# Mutating a minibinder against Fas apoptotic inhibitory molecule 1

An arginine stood out at this site on Fas apoptotic inhibitory molecule 1. Projecting from a helix beside an exposed β-strand, it offered both a positive charge to pair with and a long aliphatic stem to lean against.

Target sequence: MTDKQDIVAHWSVPVHDRIYEIEFEHGTASGKRVIRVDGKEILRKNWMFSLVGKEIFDIGKFKCVINVEALGTFLYEYTLEVNGKSYEKFREEVAKKLKSWTTILDGQETRICLV

Starting minibinder, 72 residues: QELWIILKAEEVDKDGQKIKVRPEASLGYSVKAEMYRLKDGRYKLTVWLRKRKEPKAPFKPYTLILPAEGNN

Predicted complex (target, then binder):
Amino acid sequence: MTDKQDIVAHWSVPVHDRIYEIEFEHGTASGKRVIRVDGKEILRKNWMFSLVGKEIFDIGKFKCVINVEALGTFLYEYTLEVNGKSYEKFREEVAKKLKSWTTILDGQETRICLV
Amino acid sequence: QELWIILKAEEVDKDGQKIKVRPEASLGYSVKAEMYRLKDGRYKLTVWLRKRKEPKAPFKPYTLILPAEGNN
């Protein structure tokens, strides 16, 4: 059972013909780091000396890095890189390689991609 | 947060109209989809969406007419 109080970030990574859902937990006292991909825990560190840093992992053939940076007192920024590109740039490149459309469904900005 | 729906095209019927797609959605949605290629080259797409956290809710349909070349 996932402790949702420590989930600090979530990314949907579209690749070719599927979407990987990444959840990241960060303990701001313990330095705990947990990474789940599609609900499956792939990395757990229950205690870390440093509260910031990088976590490197793979999703299939894609090399991913979660960066944890301090923005100030009690404030952290969590970013994802995929194959050395920012998450946003990676998604844009996927959208450009595929025939895609943008719209609004259920009140959500939506991108539809045909593979 | 942007919702992504990926449609993997698997087969087209003998008449070249119905595109069999395997859909997948982000942001915790369950998705179903039906897709057709219209004679003018546009696509008719119906998607049904439901939040995964609400499995007893009915799927909500959305029908779209999509340009042939996309609009990304």

All structures and changes in binding described here came from computation, not experiment.

That arginine was the target's Arg91, and it initially met the binder's Glu2 and Trp4. The binder's first strand paired with the target's backbone from Glu109 to Val115, while its later strands and C-terminal loop covered the target's Trp101, Leu105, Ile112 and Leu114. Each design was made from, and compared with, the best one so far, called the baseline.

## L3Y and I5D

The double mutation L3Y and I5D was predicted to bind far worse. In the baseline, both first-strand residues made backbone hydrogen bonds to the target, with Leu3 against its Gln108 and Thr110, and Ile5 against its Thr110 and Ile112. The variant could not be placed reliably, so its contacts were unknown. Burying a charge within the strand pairing was a plausible cause, although the bulky tyrosine may have contributed.

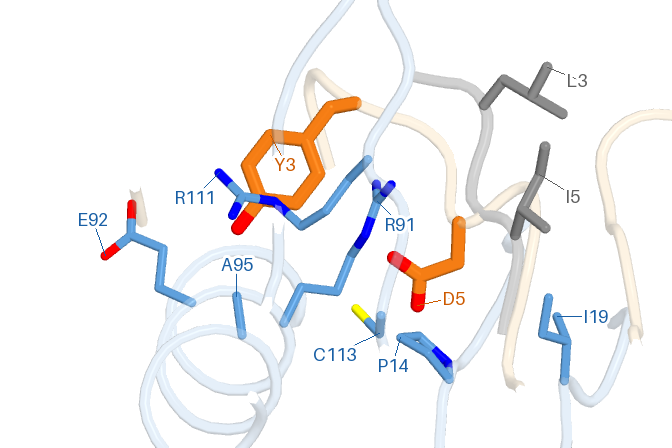
L3Y and I5D are laid onto the earlier pose, with old side chains gray, new ones orange and target residues, including Arg91, Arg111 and Cys113, blue. The close-ups each come from a single predicted structure, whose polar contacts are dashed; some don't hold up in repeat predictions, and the text doesn't count them.

## Q1S and P67I

Combining Q1S with P67I left predicted binding about the same. At the binder's N-terminus, serine only grazed the target's Gln108 and Glu109, as glutamine had. In the C-terminal loop, Ile67 kept proline's backbone hydrogen bond to the target's Trp101 but lost the packing against it, as did the binder's Asn71. That packing appeared dispensable here.

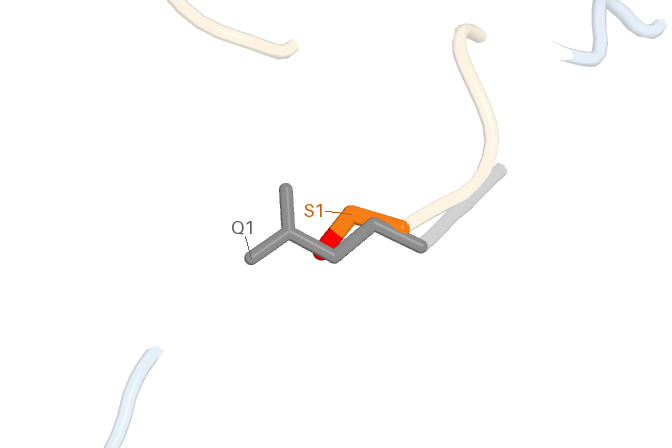
Q1S is shown with no target residue near enough to draw.

## L7W

The calculation was essentially indifferent to L7W. On the first strand, tryptophan preserved leucine's backbone pairing with the target's Cys113 and Val115 and its contact with Ile112, and also reached Leu114. However, the binder's Tyr43 lost contact with Leu114, and its Ala9 no longer paired with Val115. The gains and losses may have cancelled.

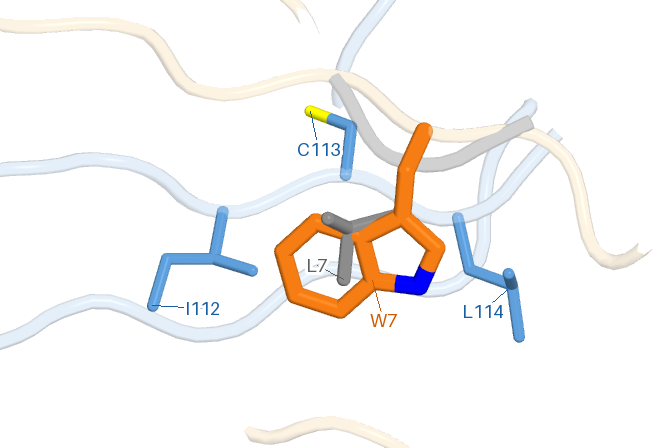
L7W is shown beside the target's Ile112, Cys113 and Leu114.

## L7I and P67T

Together, L7I and P67T gave a predicted gain, and both entered the baseline. The binder's Ile7 kept the strand pairing and shifted its packing from the target's Ile112 to Leu114. Thr67 retained the backbone hydrogen bond to the target's Trp101 and replaced proline's packing with further hydrogen bonding to that residue.

Isoleucine, being β-branched, suits a strand, and threonine supplies a hydroxyl that proline lacks. Either could have helped, but neither was tested alone.

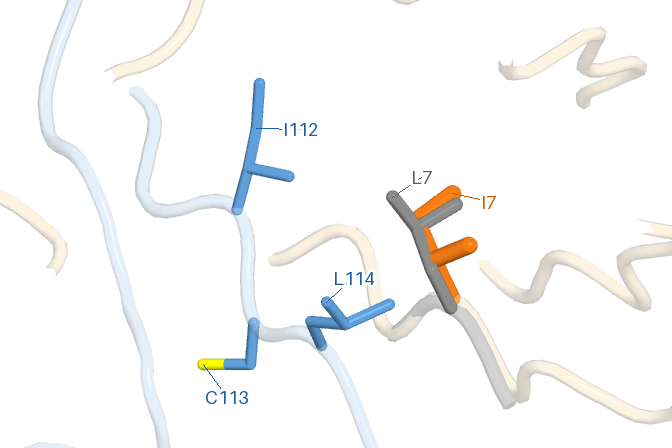
L7I is shown with the target's Ile112, Cys113 and Leu114.

## K60N

K60N made little difference to predicted binding. Lys60, on the binder's fifth strand, had only brushed the target's Asp106, and asparagine found no lasting partner. Opposite charges that seldom meet probably contribute little.

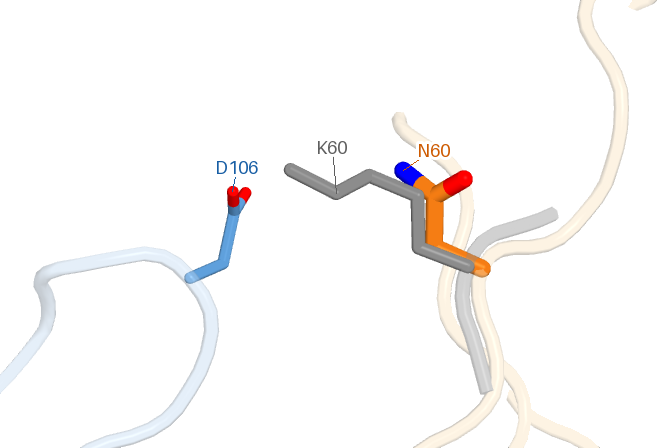
K60N is shown near the target's Asp106.

## W4D and A68D

The pair W4D and A68D was disfavored by the calculation. Trp4, on the binder's first strand, had filled a pocket lined by the target's Pro14, Arg91, Val94, Ala95, Arg111 and Cys113. Aspartate traded all that packing for a salt bridge to Arg91, while Asp68 in the binder's loop added one to the target's Lys99. The new charge pairs apparently could not replace the surface buried by an indole ring.

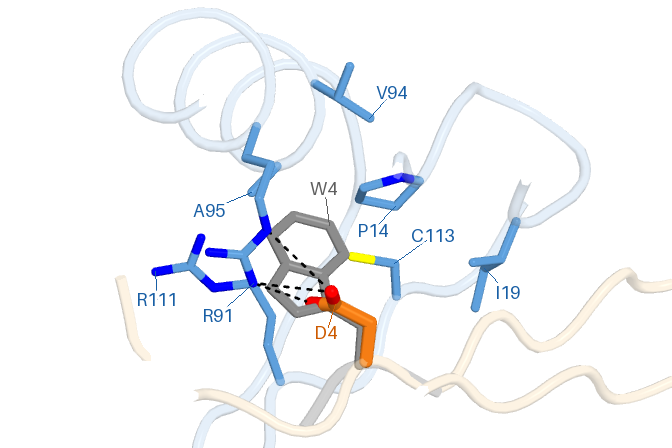
W4D is shown among the target's Pro14, Arg91, Val94, Ala95, Arg111 and Cys113.

## W4Q and L49F

A design carrying W4Q and L49F was predicted to bind worse. Gln4 touched only Pro14 in the target's pocket, whereas Phe49, on the fourth strand, rested on the target's Leu105 just as leucine had. The binder's Tyr29 also lost its hold on the target's Asp106. Since glutamine is neutral, the result suggested that lost packing at position 4 mattered apart from charge, though L49F could not be cleared.

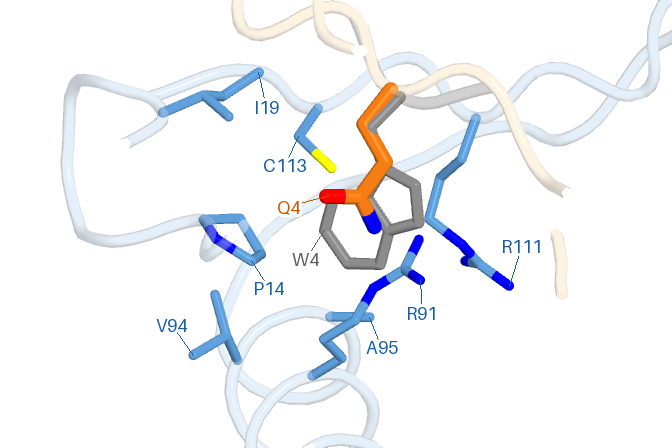
W4Q is shown with the target's Pro14, Arg91, Val94, Ala95 and neighbors.

## N72R

With N72R, predicted binding was roughly unchanged. The binder's terminal asparagine had hydrogen-bonded to the target's Ser100, and arginine gave this up for a glancing contact with Lys96. The bond was probably worth little at a chain end, where water competes readily.

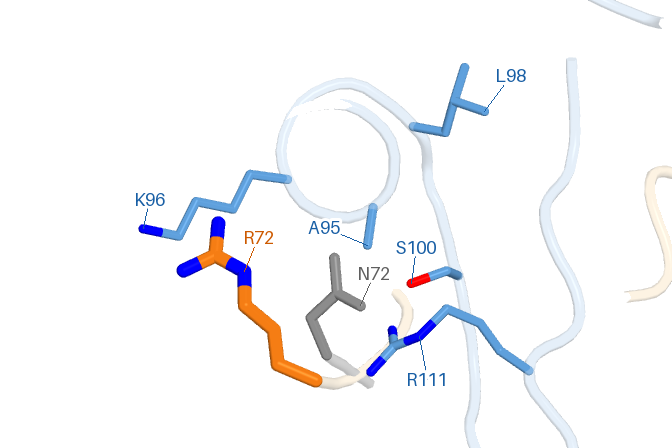
N72R is shown near the target's Ala95, Lys96 and Ser100.

## E2Y and W4E

Introducing E2Y with W4E produced a predicted loss. Tyr2, in the binder's N-terminal loop, lay against the target's Arg91 and Glu109 but gave up glutamate's salt bridge to Arg111. The binder's Glu4 touched Pro14 and paired with Arg91, abandoning the rest of the pocket. Again a salt bridge seemed a poor substitute for the ring, although the cost may have been shared with position 2.

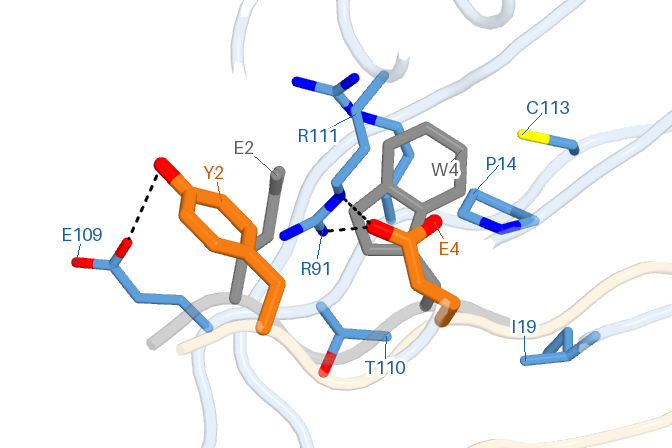
E2Y and W4E are shown with the target's Pro14, Arg91, Glu109 and Arg111.

## N72Y

N72Y was predicted to strengthen binding and was carried forward. In place of asparagine's hydrogen bond to the target's Ser100, Tyr72 paired with that residue backbone to backbone and leaned on the target's Lys96. An aromatic ring can lie along a lysine's aliphatic stem, which may have steadied the binder's tail as the like-charged arginine had not.

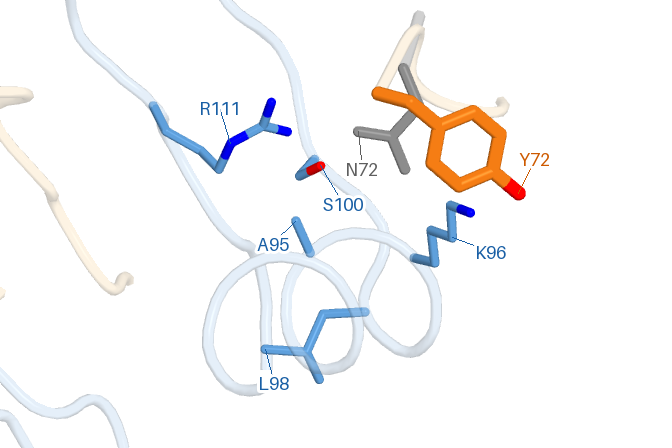
N72Y is shown beside the target's Ala95, Lys96 and Ser100.

## T67P and Y72N

Restoring two starting residues through T67P and Y72N was predicted to weaken binding. Pro67 packed against the target's Trp101 again but lacked threonine's extra hydrogen bond. Asn72 lost tyrosine's contact with the target's Lys96 and its backbone pairing with Ser100. Ile7 was still present, so it did not by itself account for the baseline's advantage, but the two loop mutations could not be separated.

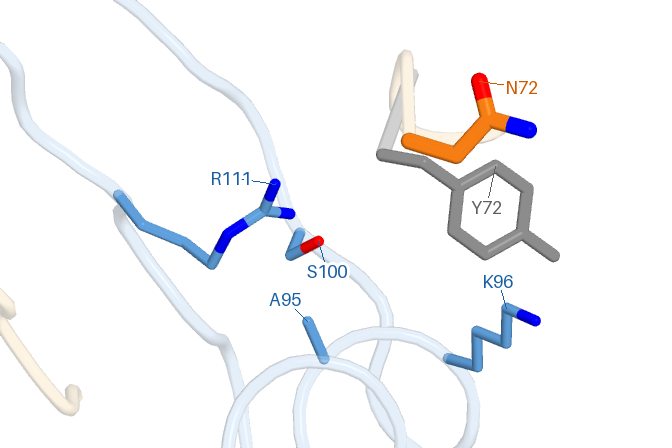
Y72N is shown with the target's Ala95, Lys96, Ser100 and Arg111.

## Y29N and G70F

Y29N combined with G70F brought a large predicted loss. On the binder's third strand, Asn29 lost tyrosine's hydrogen bond to the target's Asp106. In the loop, where glycine had hardly met the target, Phe70 settled onto its Leu114. Meanwhile the binder's Met35 left Leu114, and its Tyr43 left the target's Lys99 and Trp101. The new ring may have displaced useful neighbors, though either mutation could have been responsible.

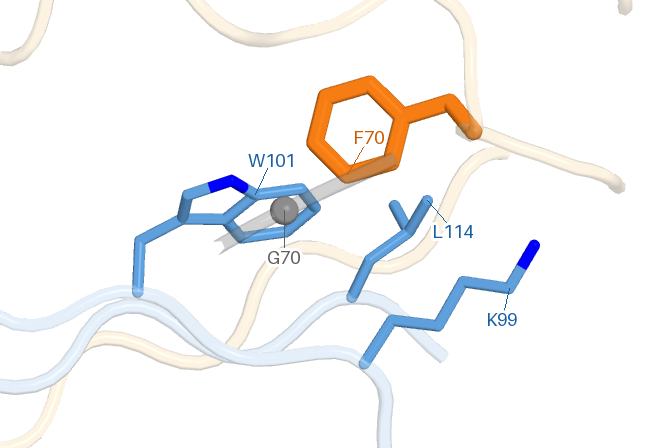
G70F is shown near the target's Lys99, Trp101 and Leu114, with the old binder laid onto the new pose.

## Q1D

The calculation favored Q1D, which joined the baseline. Glutamine had skimmed the target's Gln108 and Glu109, whereas aspartate formed a salt bridge with Arg91, as the binder's Glu2 now did too. Farther away, the binder's Leu27 and Tyr72 gained hydrogen bonds to the target's Glu21 and Glu92, respectively.

Charge was the likely reason, since the design with neutral serine here had shown no gain. Unlike an acid at position 4, Asp1 reached Arg91 while leaving the tryptophan in its pocket.

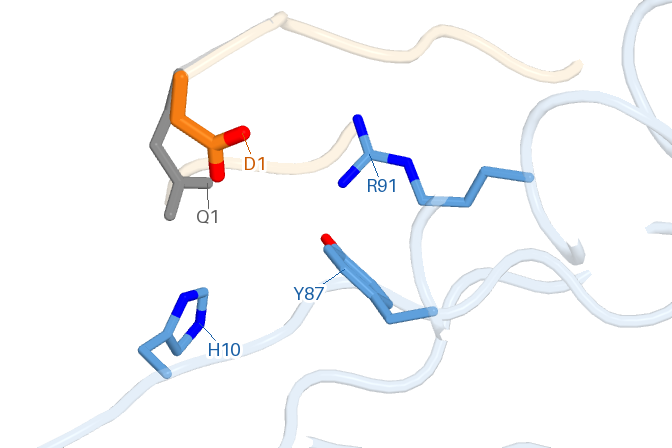
Q1D is shown with the target's His10, Tyr87 and Arg91.

## M35W

The M35W design was predicted to bind worse. Met35, on the third strand, had rested on the target's Leu114, and tryptophan touched Trp101 as well. Yet the binder's Ile7 lost Leu114, and its Tyr43 lost the hydrogen bond to the target's Lys99. The rigid ring probably crowded a patch that flexible methionine had shared with its neighbors.

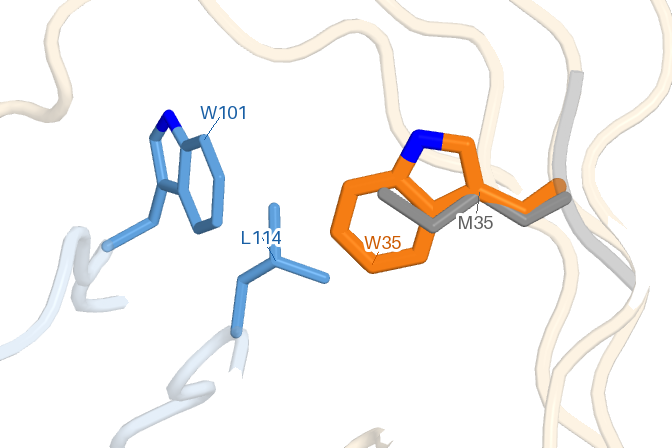
M35W is shown beside the target's Trp101 and Leu114.

## Y72N

On its own, Y72N had no appreciable effect on predicted binding. Asparagine surrendered tyrosine's packing against the target's Ala95 and Lys96 and its hydrogen bonds to Glu92 and Ser100. At the binder's other end, Asp1 and Glu2 gained hydrogen bonds to the target's Tyr87 and Arg91. These may have compensated, but the contacts did not clearly explain the contrast with N72Y. The baseline kept Tyr72, with its benefit now less certain.

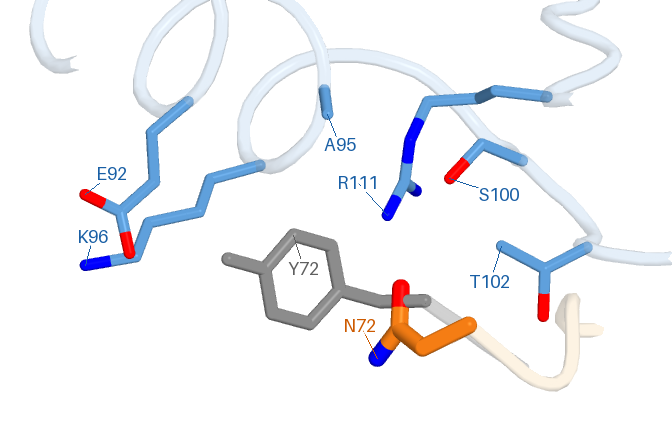
Y72N is shown among the target's Glu92, Ala95, Lys96 and Ser100.

## W4D and E69Q

W4D paired with E69Q was strongly disfavored by the calculation. Asp4 touched the target's Pro14 and formed a salt bridge with Arg91, but most of the pocket packing vanished, along with the bridge from the binder's Asp1 to Arg91. Loop position 69 scarcely met the target's Lys99 before or after, making removal of the tryptophan the likelier cause.

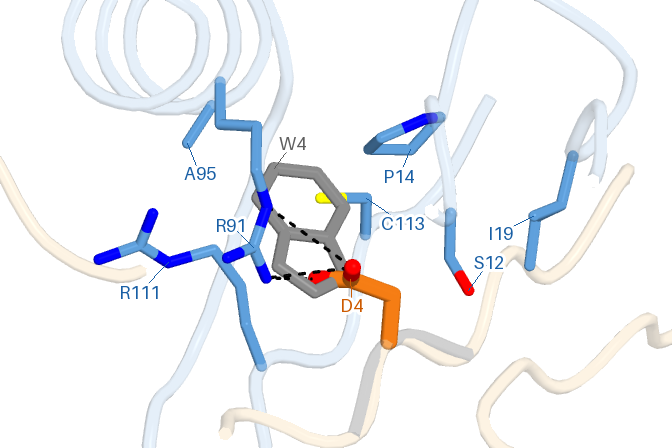
W4D is shown with the target's Pro14, Arg91, Ala95, Arg111 and Cys113.

## Y43E

Y43E was predicted to weaken binding. From the fourth strand, Tyr43 had covered the target's Trp101 and Leu114 while hydrogen-bonding to Lys99. Glutamate held no stable contact despite that nearby positive charge, and the binder's Tyr72 also slipped off the target's helix. This spot seemed to suit a nonpolar ring with a polar tip.

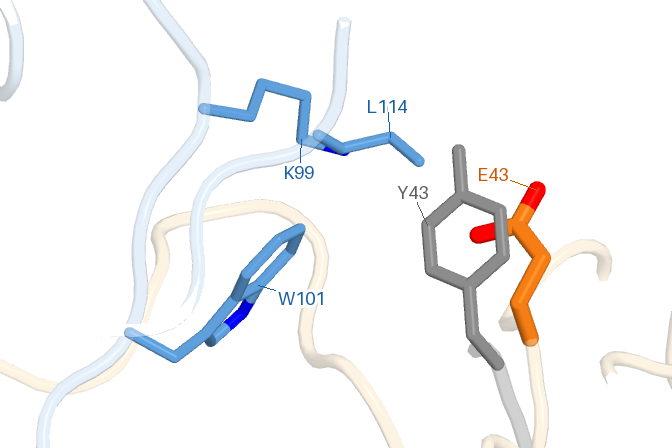
Y43E is shown near the target's Lys99, Trp101 and Leu114.

## The resulting design

The best design overall carried Q1D, L7I, P67T and N72Y. It was predicted to bind far better than the starting minibinder, and its interface was modelled with confidence.

Final sequence: DELWIIIKAEEVDKDGQKIKVRPEASLGYSVKAEMYRLKDGRYKLTVWLRKRKEPKAPFKPYTLILTAEGNY

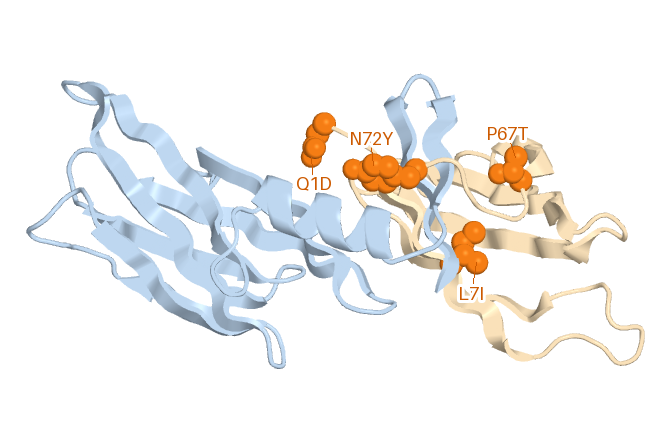
The whole complex is shown with the target pale blue, the binder pale orange and side chains that differ from the start as orange spheres.

## What this target wants from a binder

The predictions favored a first strand paired with the target's Glu109 to Val115, with nonpolar side chains at binder positions 3, 5 and 7 and tryptophan at position 4. Every design that replaced Trp4 with a smaller polar residue was predicted to bind worse, although each carried another mutation. The target's Arg91 was best served by acids at binder positions 1 and 2, outside the pocket.

Over the target's Trp101 and Leu114, the predictions favored keeping the binder's flexible Met35 and aromatic Tyr43. Hydrogen-bonding Thr67 was favored in company with Ile7, while an aromatic residue at position 72 helped in one baseline and mattered little in another. Binder position 60 tolerated losing its charge.

The calculation disfavored designs that put acids in place of well-packed residues at binder positions 4, 5 or 43, or added large rings near the target's Leu114 from positions 35 or 70. New contacts tended to bring predicted gains when the established core of the interface stayed in place.